Target, a DUF982 domain-containing protein from the Rhizobium/Agrobacterium group: MTKGTEKEYRIISQAVQAWYRFYGDDWDDEASSFLCSAAIKLYNGGCRSTEDLATTLIGTYVGLAATRVYARSSVTLH

Starting antibody Fv: VH: QVQLVQSGAEVKKPGSSVKVSCKASGGIFSFLSIHWVRQAPGQGLEWIGRIILILDTANYNQKFKGRATITADKSTSTAYMELSSLRSEDTAVYYCARKDLLNIYGAYYWGQGTLVTVSS VL: QIQLTQSPSSLSASVGDRVTITCSASSSVYSIYWYQQKPGKAPKAWIYYTSNLESGVPSRFSGSGSGTDYTLTISSLQPEDFATYYCQQSSSSPLTFGGGTKVEIK

Backbone model:
């Protein structure tokens, strides 16, 4: 995981929270870890505002099932 | 350098409450999931609940709903678990455990435990 | 909720024996975490995400499985492996643990 600033982590946190509010799903550790990792990748790739990051997460990972598929593929960390 | 340091042992009377603290160091507190698990003498592990700091939301094992309250103070990187209406069967070692949500394949790391004894 | 059934609940084996502990989930999980606990101590992370050994865990330990069936194996039991081992899932709330397997050295 690449460390970031306090502002970066706030933006990522708000975007992940927006995803959960949009889908209304129950929280679990593995899906949340996947979404945090995905958000960091998007942020580092240029998606720097909360609104853009949240919109991209919501559009890319449709519901909890999408996060479970990607969580099994070891897509992100380190 | 990941650590969870819990508050000290407590002796409580039936009907009272206990609040156990768990200070996290290392990592980014907002990206932790903090779990509370207890172990009665000679018995297995029982999940009480967790708080997910990124959502500031706690979830509880139904067995403890209404008696357990899990909170956190981000300014001190400390999580708390309060258990009310204590009974003798609540005598146990109470553990906090953390998962770093920024490490999808990472382990859960445990605090040292807090013995809570409920006796008259 | 997902129930985890560990088998056996206890076992006694000789130094050098191959030991296998099973953890069966009532429904499919993404992975299983394993803990070693010695008397009077907190559980220690031992194997995480099914098959990854925590730092400092001897290579004689291994974990495997998928779906509902998972195992922890000790290829050649050593005296320091005397402990209780617990499995855990976090794929569904509530987080649940197996009942534990107490490993004793003959």
């Amino acid at each position: 995981m690449t460390k970031g600033t306090e502002k970066e982590y706030r933006i990522i946190s708000q975007a992940v929270q927006a995803w959960y509010r949009f889908y209304g799903d129950d929280w679990d550790d593995e899906a949340s870890s996947f979404l945090c990792s995905a958000a960091i990748k998007l942020y580092n790739g240029g998606c720097r505002s909360t609104e853009d990051l949240a919109t991209t997460l919501i559009g890319t990972y449709v519901g909890l099932a999408a996060t479970r598929v990607y969580a099994r593929s070891s897509v992100t960390l380190h | 350098q990941v650590q969870l340091v819990q508050s000290g042992a407590e002796v409580k009377k039936p009907g009272s409450s206990v609040k156990v603290s768990c200070k996290a160091s290392g990592g980014i507190f907002s990206f932790l999931s903090i779990h509370w698990v207890r172990q009665a003498p000679g018995q297995g592990l029982e999940w009480i609940g967790r708080i997910i700091l990124i959502l500031d939301t706690a979830n509880y094992n139904q067995k403890f709903k209404g008696r357990a309250t899990i909170t956190a103070d981000k300014s001190t990187s400390t999580a708390y678990m309060e258990l009310s209406s204590l009974r003798s069967e609540d005598t146990a070692v109470y553990y906090c455990a953390r998962k770093d949500l920024l490490n999808i394949y990472g382990a859960y790391y445990w605090g040292q435990g807090t013995l809570v004894t409920v006796s008259s | 909720q997902i129930q985890l059934t560990q088998s056996p609940s206890s076992l006694s084996a000789s130094v050098g024996d191959r030991v296998t502990i099973t953890c069966s989930a009532s429904s499919s999980v993404y992975s299983i975490y394993w803990y070693q606990q010695k008397p009077g101590k907190a559980p220690k992370a031992w194997i995480y995400y099914t098959s990854n050994l925590e730092s400092g865990v001897p290579s004689r330990f291994s974990g495997s499985g998928s779906g509902t069936d998972y195992t922890l194996t000790i290829s050649s039991l050593q005296p320091e492996d005397f402990a209780t081992y617990y499995c855990q899932q976090s794929s569904s709330s509530p987080l649940t643990f197996g009942g534990g397997t107490k490993v004793e050295i003959k």

The site is mostly helical. It takes in the stretch from Y9 to Y20, the loop residue W27, a helix carrying D29, E30 and S33, and a segment around R72. Numbering is sequential along each chain. Antibody residues are marked VH or VL, and unmarked residues belong to the target. All structures and binding outcomes here are computed, not measured. Each candidate is made from the parent sequence, the best design up to that point.

## Candidate 1

Problem: In CDR-H3, VH I104 lies against S33 and F34, and its backbone hydrogen-bonds to S33. What does I to D at position 104 do?

Solution: Predicted binding is improved, and this becomes the parent sequence. The aspartate hydrogen-bonds to S33 and the backbones of F34 and S73, and forms a salt bridge with R72. A small polar side chain probably suits these surroundings better than a hydrocarbon.

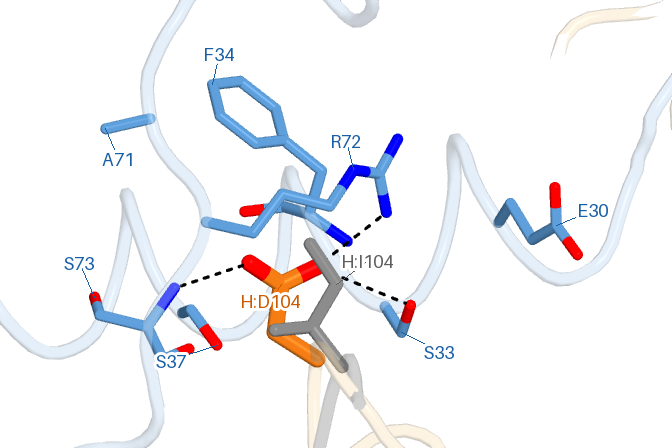
I to D at VH position 104 near S33, F34, R72 and S73, with the old side chain gray, the new one orange and target residues blue. Dashes in these pictures mark polar contacts in a single prediction; only those that persist from model to model count as bonds in the text.

## Candidate 2

Problem: VH F31 contacts Y9, I12 and C36, while VL S91 only grazes D28, E30 and R68. What follows from F to Y at VH position 31 with S to F at VL position 91?

Solution: The candidate is predicted to bind far more weakly. VH Y31 hydrogen-bonds to E8 and VL F91 meets R68, but the antibody shifts, and VH S33 and VH H35 lose their bonds to D29. Either mutation could be responsible.

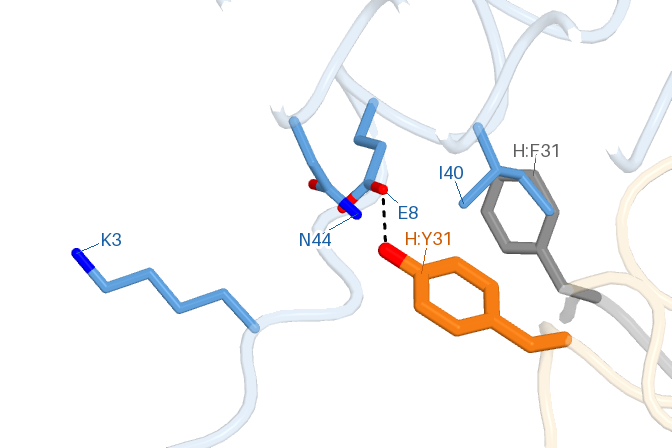
F to Y at VH position 31 near E8 and I40, with the old binder laid onto the new pose.

## Candidate 3

Problem: VH L101 rests on D29, S32 and S33. How does L to V at position 101 fare?

Solution: Predicted binding is reduced. Valine keeps only the S32 contact, and VH F31 loses I12 and C36. The shorter side chain probably cannot span the surface that leucine covers.

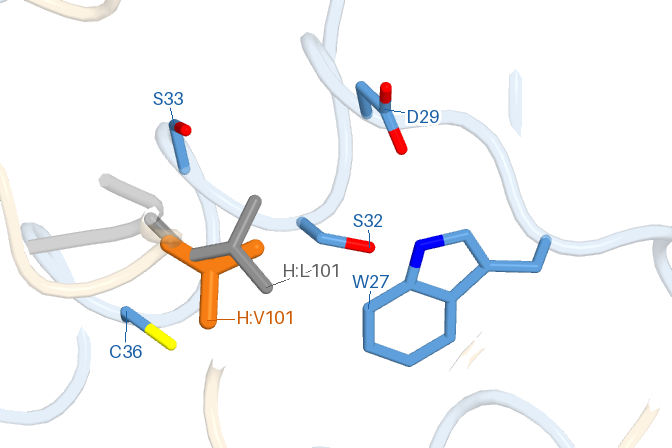
L to V at VH position 101, beside D29, S32 and S33.

## Candidate 4

Problem: VH Y108 hydrogen-bonds to D29, and VL Y49 to R72. What happens with Y to K at VH position 108 and Y to R at VL position 49?

Solution: A much weaker binder is expected. VL R49 forms a salt bridge with E30, but VH K108 finds no stable partner. Losing the bond to D29 may outweigh the new charge pair, though the two effects cannot be separated.

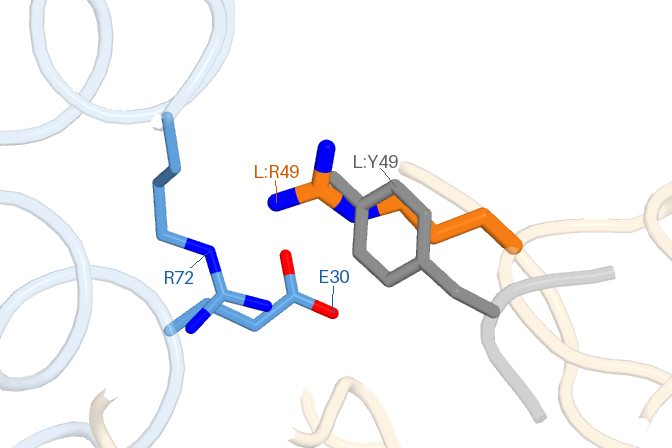
Y to R at VL position 49, with E30 and R72.

## Candidate 5

Problem: VH L102, in CDR-H3, leans on Y9. What is the effect of L to R at position 102?

Solution: Predicted binding is greatly reduced, and the antibody cannot be placed reliably on the target. A long, charged side chain is probably a poor match for the largely nonpolar patch around Y9.

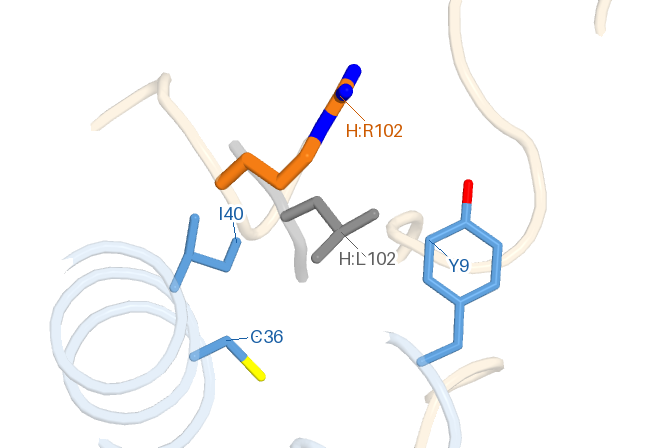
L to R at VH position 102, with Y9, C36 and I40.

## Candidate 6

Problem: VH S33, in CDR-H1, hydrogen-bonds to D29. What comes of S to Y at this position?

Solution: This candidate is expected to be a far weaker binder, and no dependable model of the complex emerges. Tyrosine retains a hydroxyl, but its ring likely needs more room than there is beside D29.

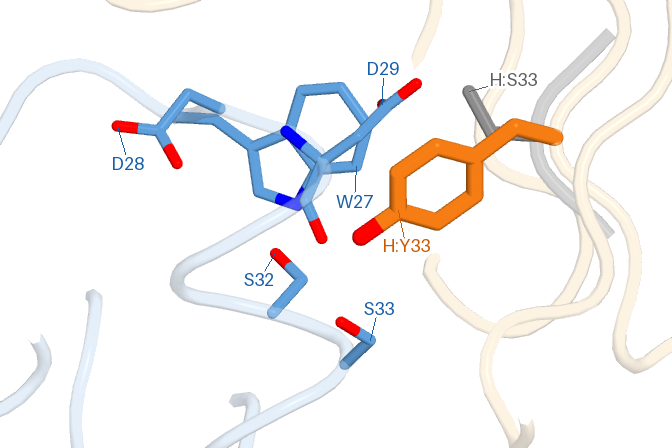
S to Y at VH position 33 near W27 and D29, with the variant laid onto the earlier pose.

## Candidate 7

Problem: VH F31 touches Y9, I12 and C36, and VH Y108 bonds to D29. How do F to L at VH position 31 and Y to F at VH position 108 perform together?

Solution: Predicted binding is reduced. In a shifted pose, VH L31 reaches only Y9, and VH F108 makes no lasting contact. The smaller hydrophobic surface and the missing hydroxyl are both plausible causes.

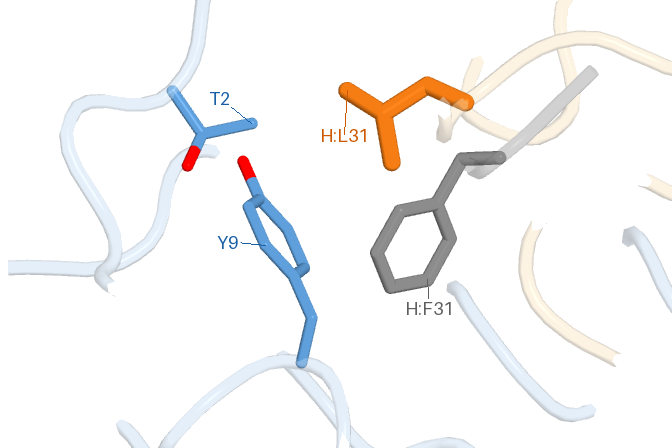
F to L at VH position 31 near T2 and Y9, with the old binder laid onto the new pose.

## Candidate 8

Problem: VH D104 bonds to S33, F34, R72 and S73, while VL S90, in CDR-L3, hydrogen-bonds to E30. What results from D to N at VH position 104 with S to I at VL position 90?

Solution: The candidate is predicted to bind more tightly, so both mutations enter the parent sequence. VH N104 touches S37 and lacks the salt bridge, VL I90 sits against E30, and VH Y105 and VL Y49 gain contact with V75. Added packing may repay the lost polar bonds, but neither mutation can be credited alone.

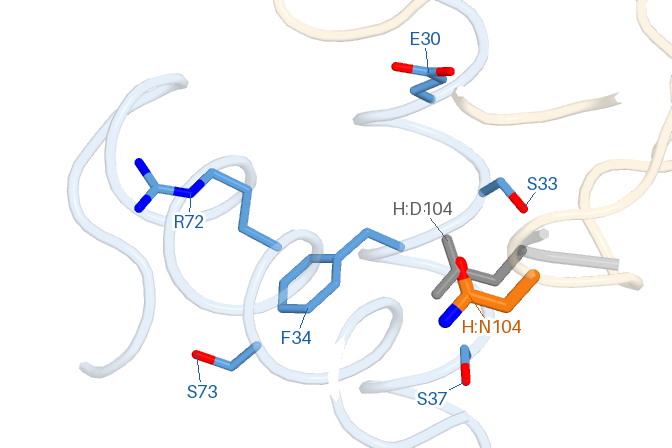
D to N at VH position 104, among S33, F34, S37 and R72.

## Candidate 9

Problem: VH I52, in CDR-H2, lies against W27. What does I to Y at position 52 bring?

Solution: A weaker binder is expected. Tyrosine still touches W27, so the contacts do not explain the decline. Its bulk may be awkward here.

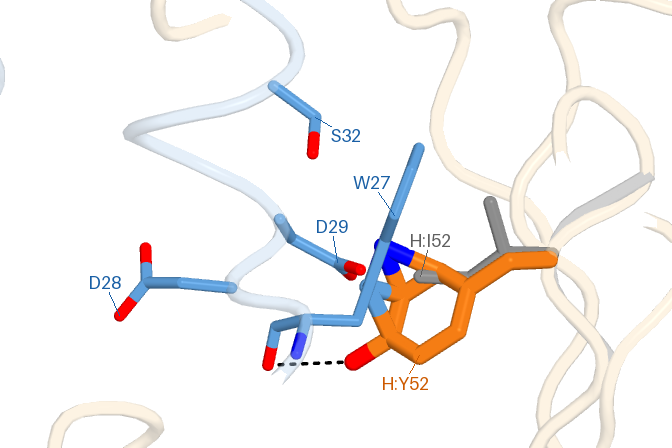
I to Y at VH position 52, near W27, D28 and D29.

## Candidate 10

Problem: VH L101 now contacts D29, S32 and S33, with a backbone hydrogen bond to S33. How does L to V at position 101 behave in this parent sequence?

Solution: Predicted binding is sharply reduced, with no trustworthy placement of the antibody. Valine falls behind in both backgrounds, suggesting that leucine's reach or shape matters.

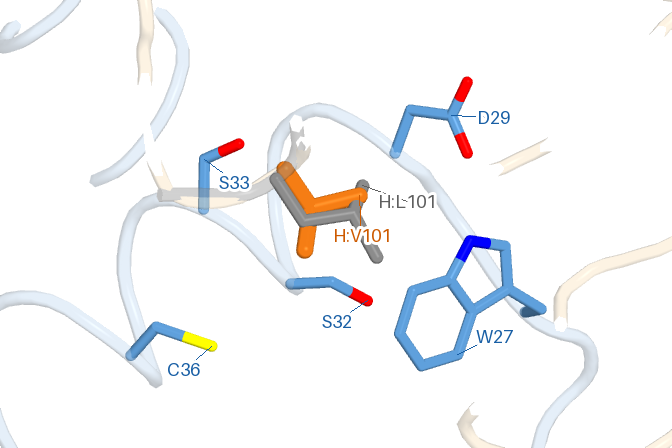
L to V at VH position 101, with W27, D29, S32 and S33.

## Candidate 11

Problem: VH N104 touches S37. What is the result of N to T at position 104?

Solution: Predicted binding is essentially unchanged, and the parent sequence keeps asparagine. Threonine hydrogen-bonds to S33 through both side chain and backbone. This position seems to accept several small polar residues.

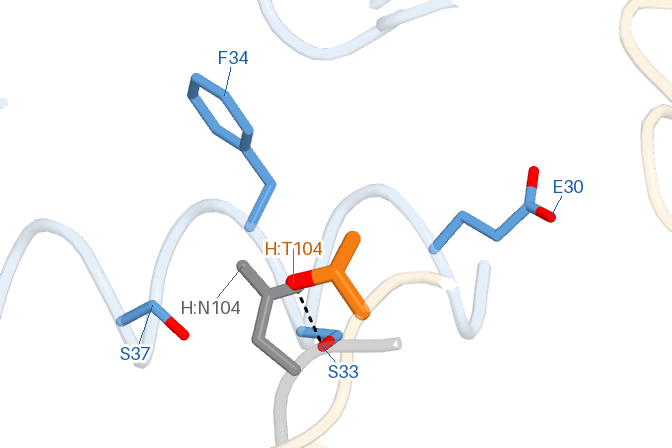
N to T at VH position 104, beside S33, F34 and S37.

## Candidate 12

Problem: VH Y108 rests against D29 and hydrogen-bonds to it. What about Y to N at position 108?

Solution: The candidate is predicted to bind much more weakly. Like lysine and phenylalanine here, asparagine holds no consistent contact. Reaching D29 probably takes both tyrosine's length and its hydroxyl.

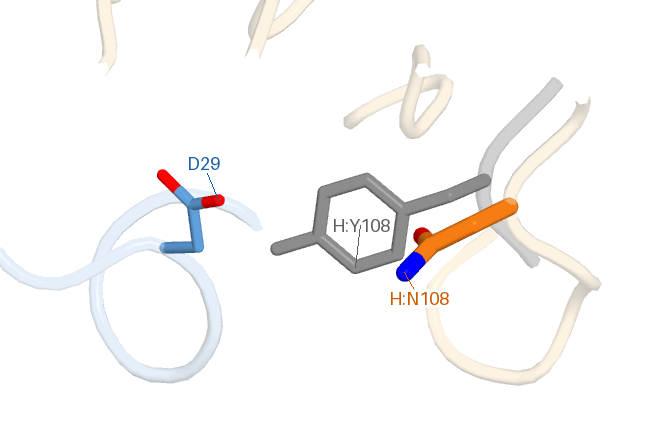
Y to N at VH position 108, with D29.

## Candidate 13

Problem: VH H35 hydrogen-bonds to D29, while VH R50 forms a salt bridge with D29 and bonds to the W27 backbone. What follows from H to R at VH position 35 with R to M at VH position 50?

Solution: Predicted binding is reduced. VH R35 takes over the salt bridge and VH M50 touches W27, but VH S33 loses its bond to D29. Together the mutations may disturb the arrangement of donors around that carboxylate.

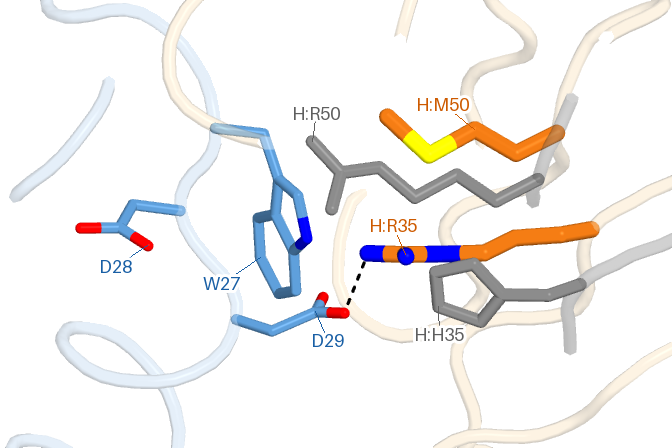
H to R at VH position 35 and R to M at VH position 50, with W27, D28 and D29.

## Candidate 14

Problem: In CDR-H1, VH I28 contacts Y9 and VH S33 bonds to D29. How does I to V at VH position 28 fare alongside S to K at VH position 33?

Solution: A far weaker binder is expected, and its pose is too uncertain to assign contacts. Crowding by lysine would fit the earlier tyrosine result, although this pair does not isolate it.

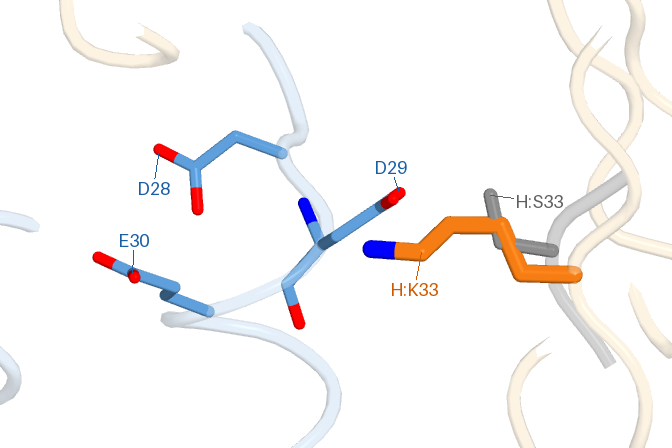
S to K at VH position 33 near D28, D29 and E30, with the variant laid onto the earlier pose.

## Candidate 15

Problem: VH K99, in CDR-H3, lies against D29. What does K to R at position 99 do?

Solution: Predicted binding is about the same, so lysine stays. Arginine forms a salt bridge with E30 and nearby loop residues gain hydrogen bonds, while VH Y105 and VL Y49 lose contact with V75. The gains and losses appear to cancel.

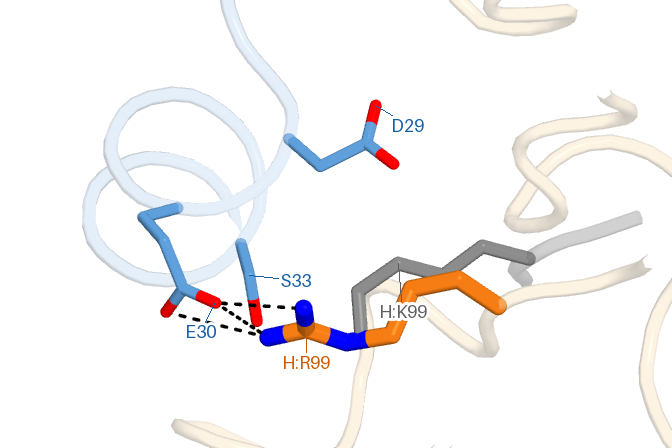
K to R at VH position 99, with D29, E30 and S33.

## Candidate 16

Problem: VH S33 hydrogen-bonds to D29. What happens with S to K at VH position 33 on its own?

Solution: Predicted binding is greatly reduced, again without a reliable pose. Lysine alone is therefore enough to cause a large predicted loss. Its charge complements D29, so size is the likelier obstacle.

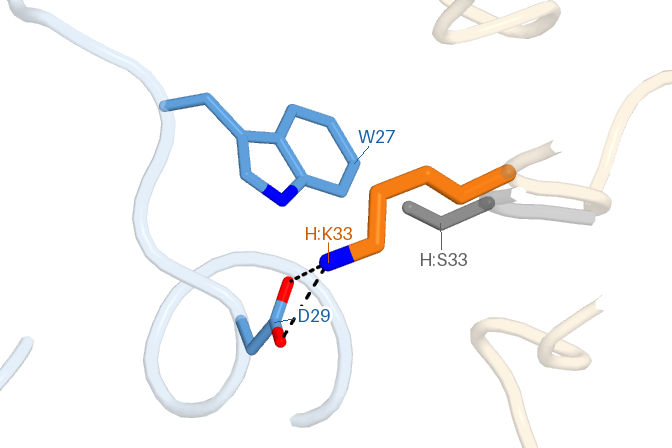
S to K at VH position 33, with W27 and D29.

## Candidate 17

Problem: VH I52 contacts W27. What is the effect of I to D at position 52?

Solution: This candidate is expected to be a stronger binder and becomes the parent sequence. Aspartate still touches W27, while VH R50 loses its bonds to D29 and the W27 backbone, so the contacts offer no clear reason for the gain. Taken with the tyrosine result, it may reflect a preference for a compact side chain.

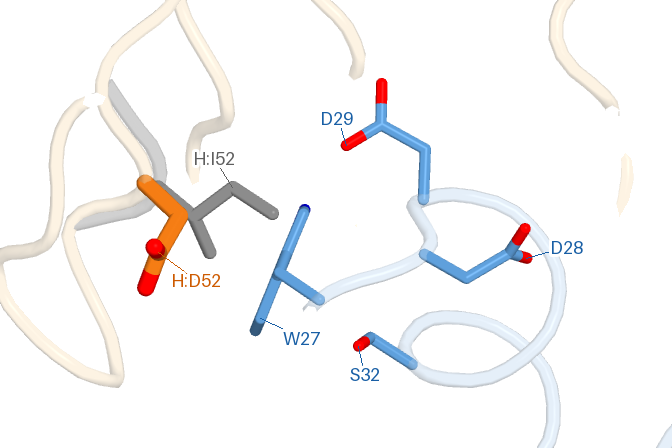
I to D at VH position 52, near W27, D28 and D29.

## The resulting design

Candidate 17 is the best overall and is predicted to bind far more tightly than the start. It carries I to D at VH position 52, I to N at VH position 104 (by way of aspartate), and S to I at VL position 90.

Its sequence: VH: QVQLVQSGAEVKKPGSSVKVSCKASGGIFSFLSIHWVRQAPGQGLEWIGRIDLILDTANYNQKFKGRATITADKSTSTAYMELSSLRSEDTAVYYCARKDLLNNYGAYYWGQGTLVTVSS VL: QIQLTQSPSSLSASVGDRVTITCSASSSVYSIYWYQQKPGKAPKAWIYYTSNLESGVPSRFSGSGSGTDYTLTISSLQPEDFATYYCQQISSSPLTFGGGTKVEIK

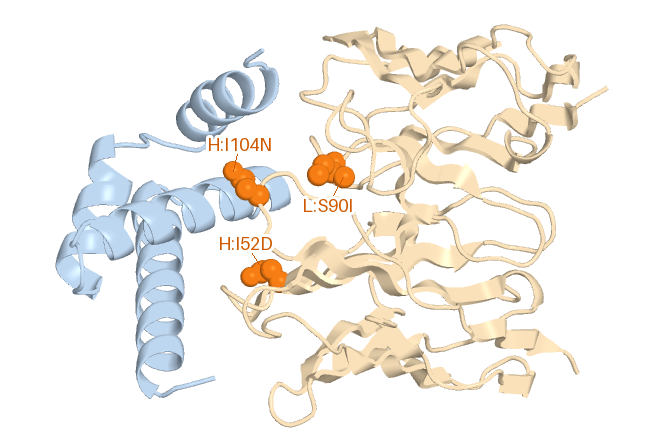
The final complex, with the target pale blue, the binder pale orange and side chains that differ from the start as orange spheres.

## What this target wants

The predictions favor a binder that surrounds D29 with hydrogen-bond donors: a small serine at VH 33, histidine at VH 35 and tyrosine at VH 108. Hydrophobic side chains flank them, with VH L101 across W27, D29 and S33, VH F31 and VH L102 on the Y9 patch, and VH I54 and VH L55 covering V16, Y20 and W27.

They also favor a small polar residue at VH 104 and a compact aspartate at VH 52. Isoleucine at VL 90, against E30, is supported only as part of a pair.

The models argue against enlarging VH S33, shortening VH L101, replacing VH Y108, or putting arginine at VH 102 or tyrosine at VH 52. Although D29 and E30 are acidic, no candidate that introduces lysine or arginine improves predicted binding, so fit appears to matter more than opposite charge alone.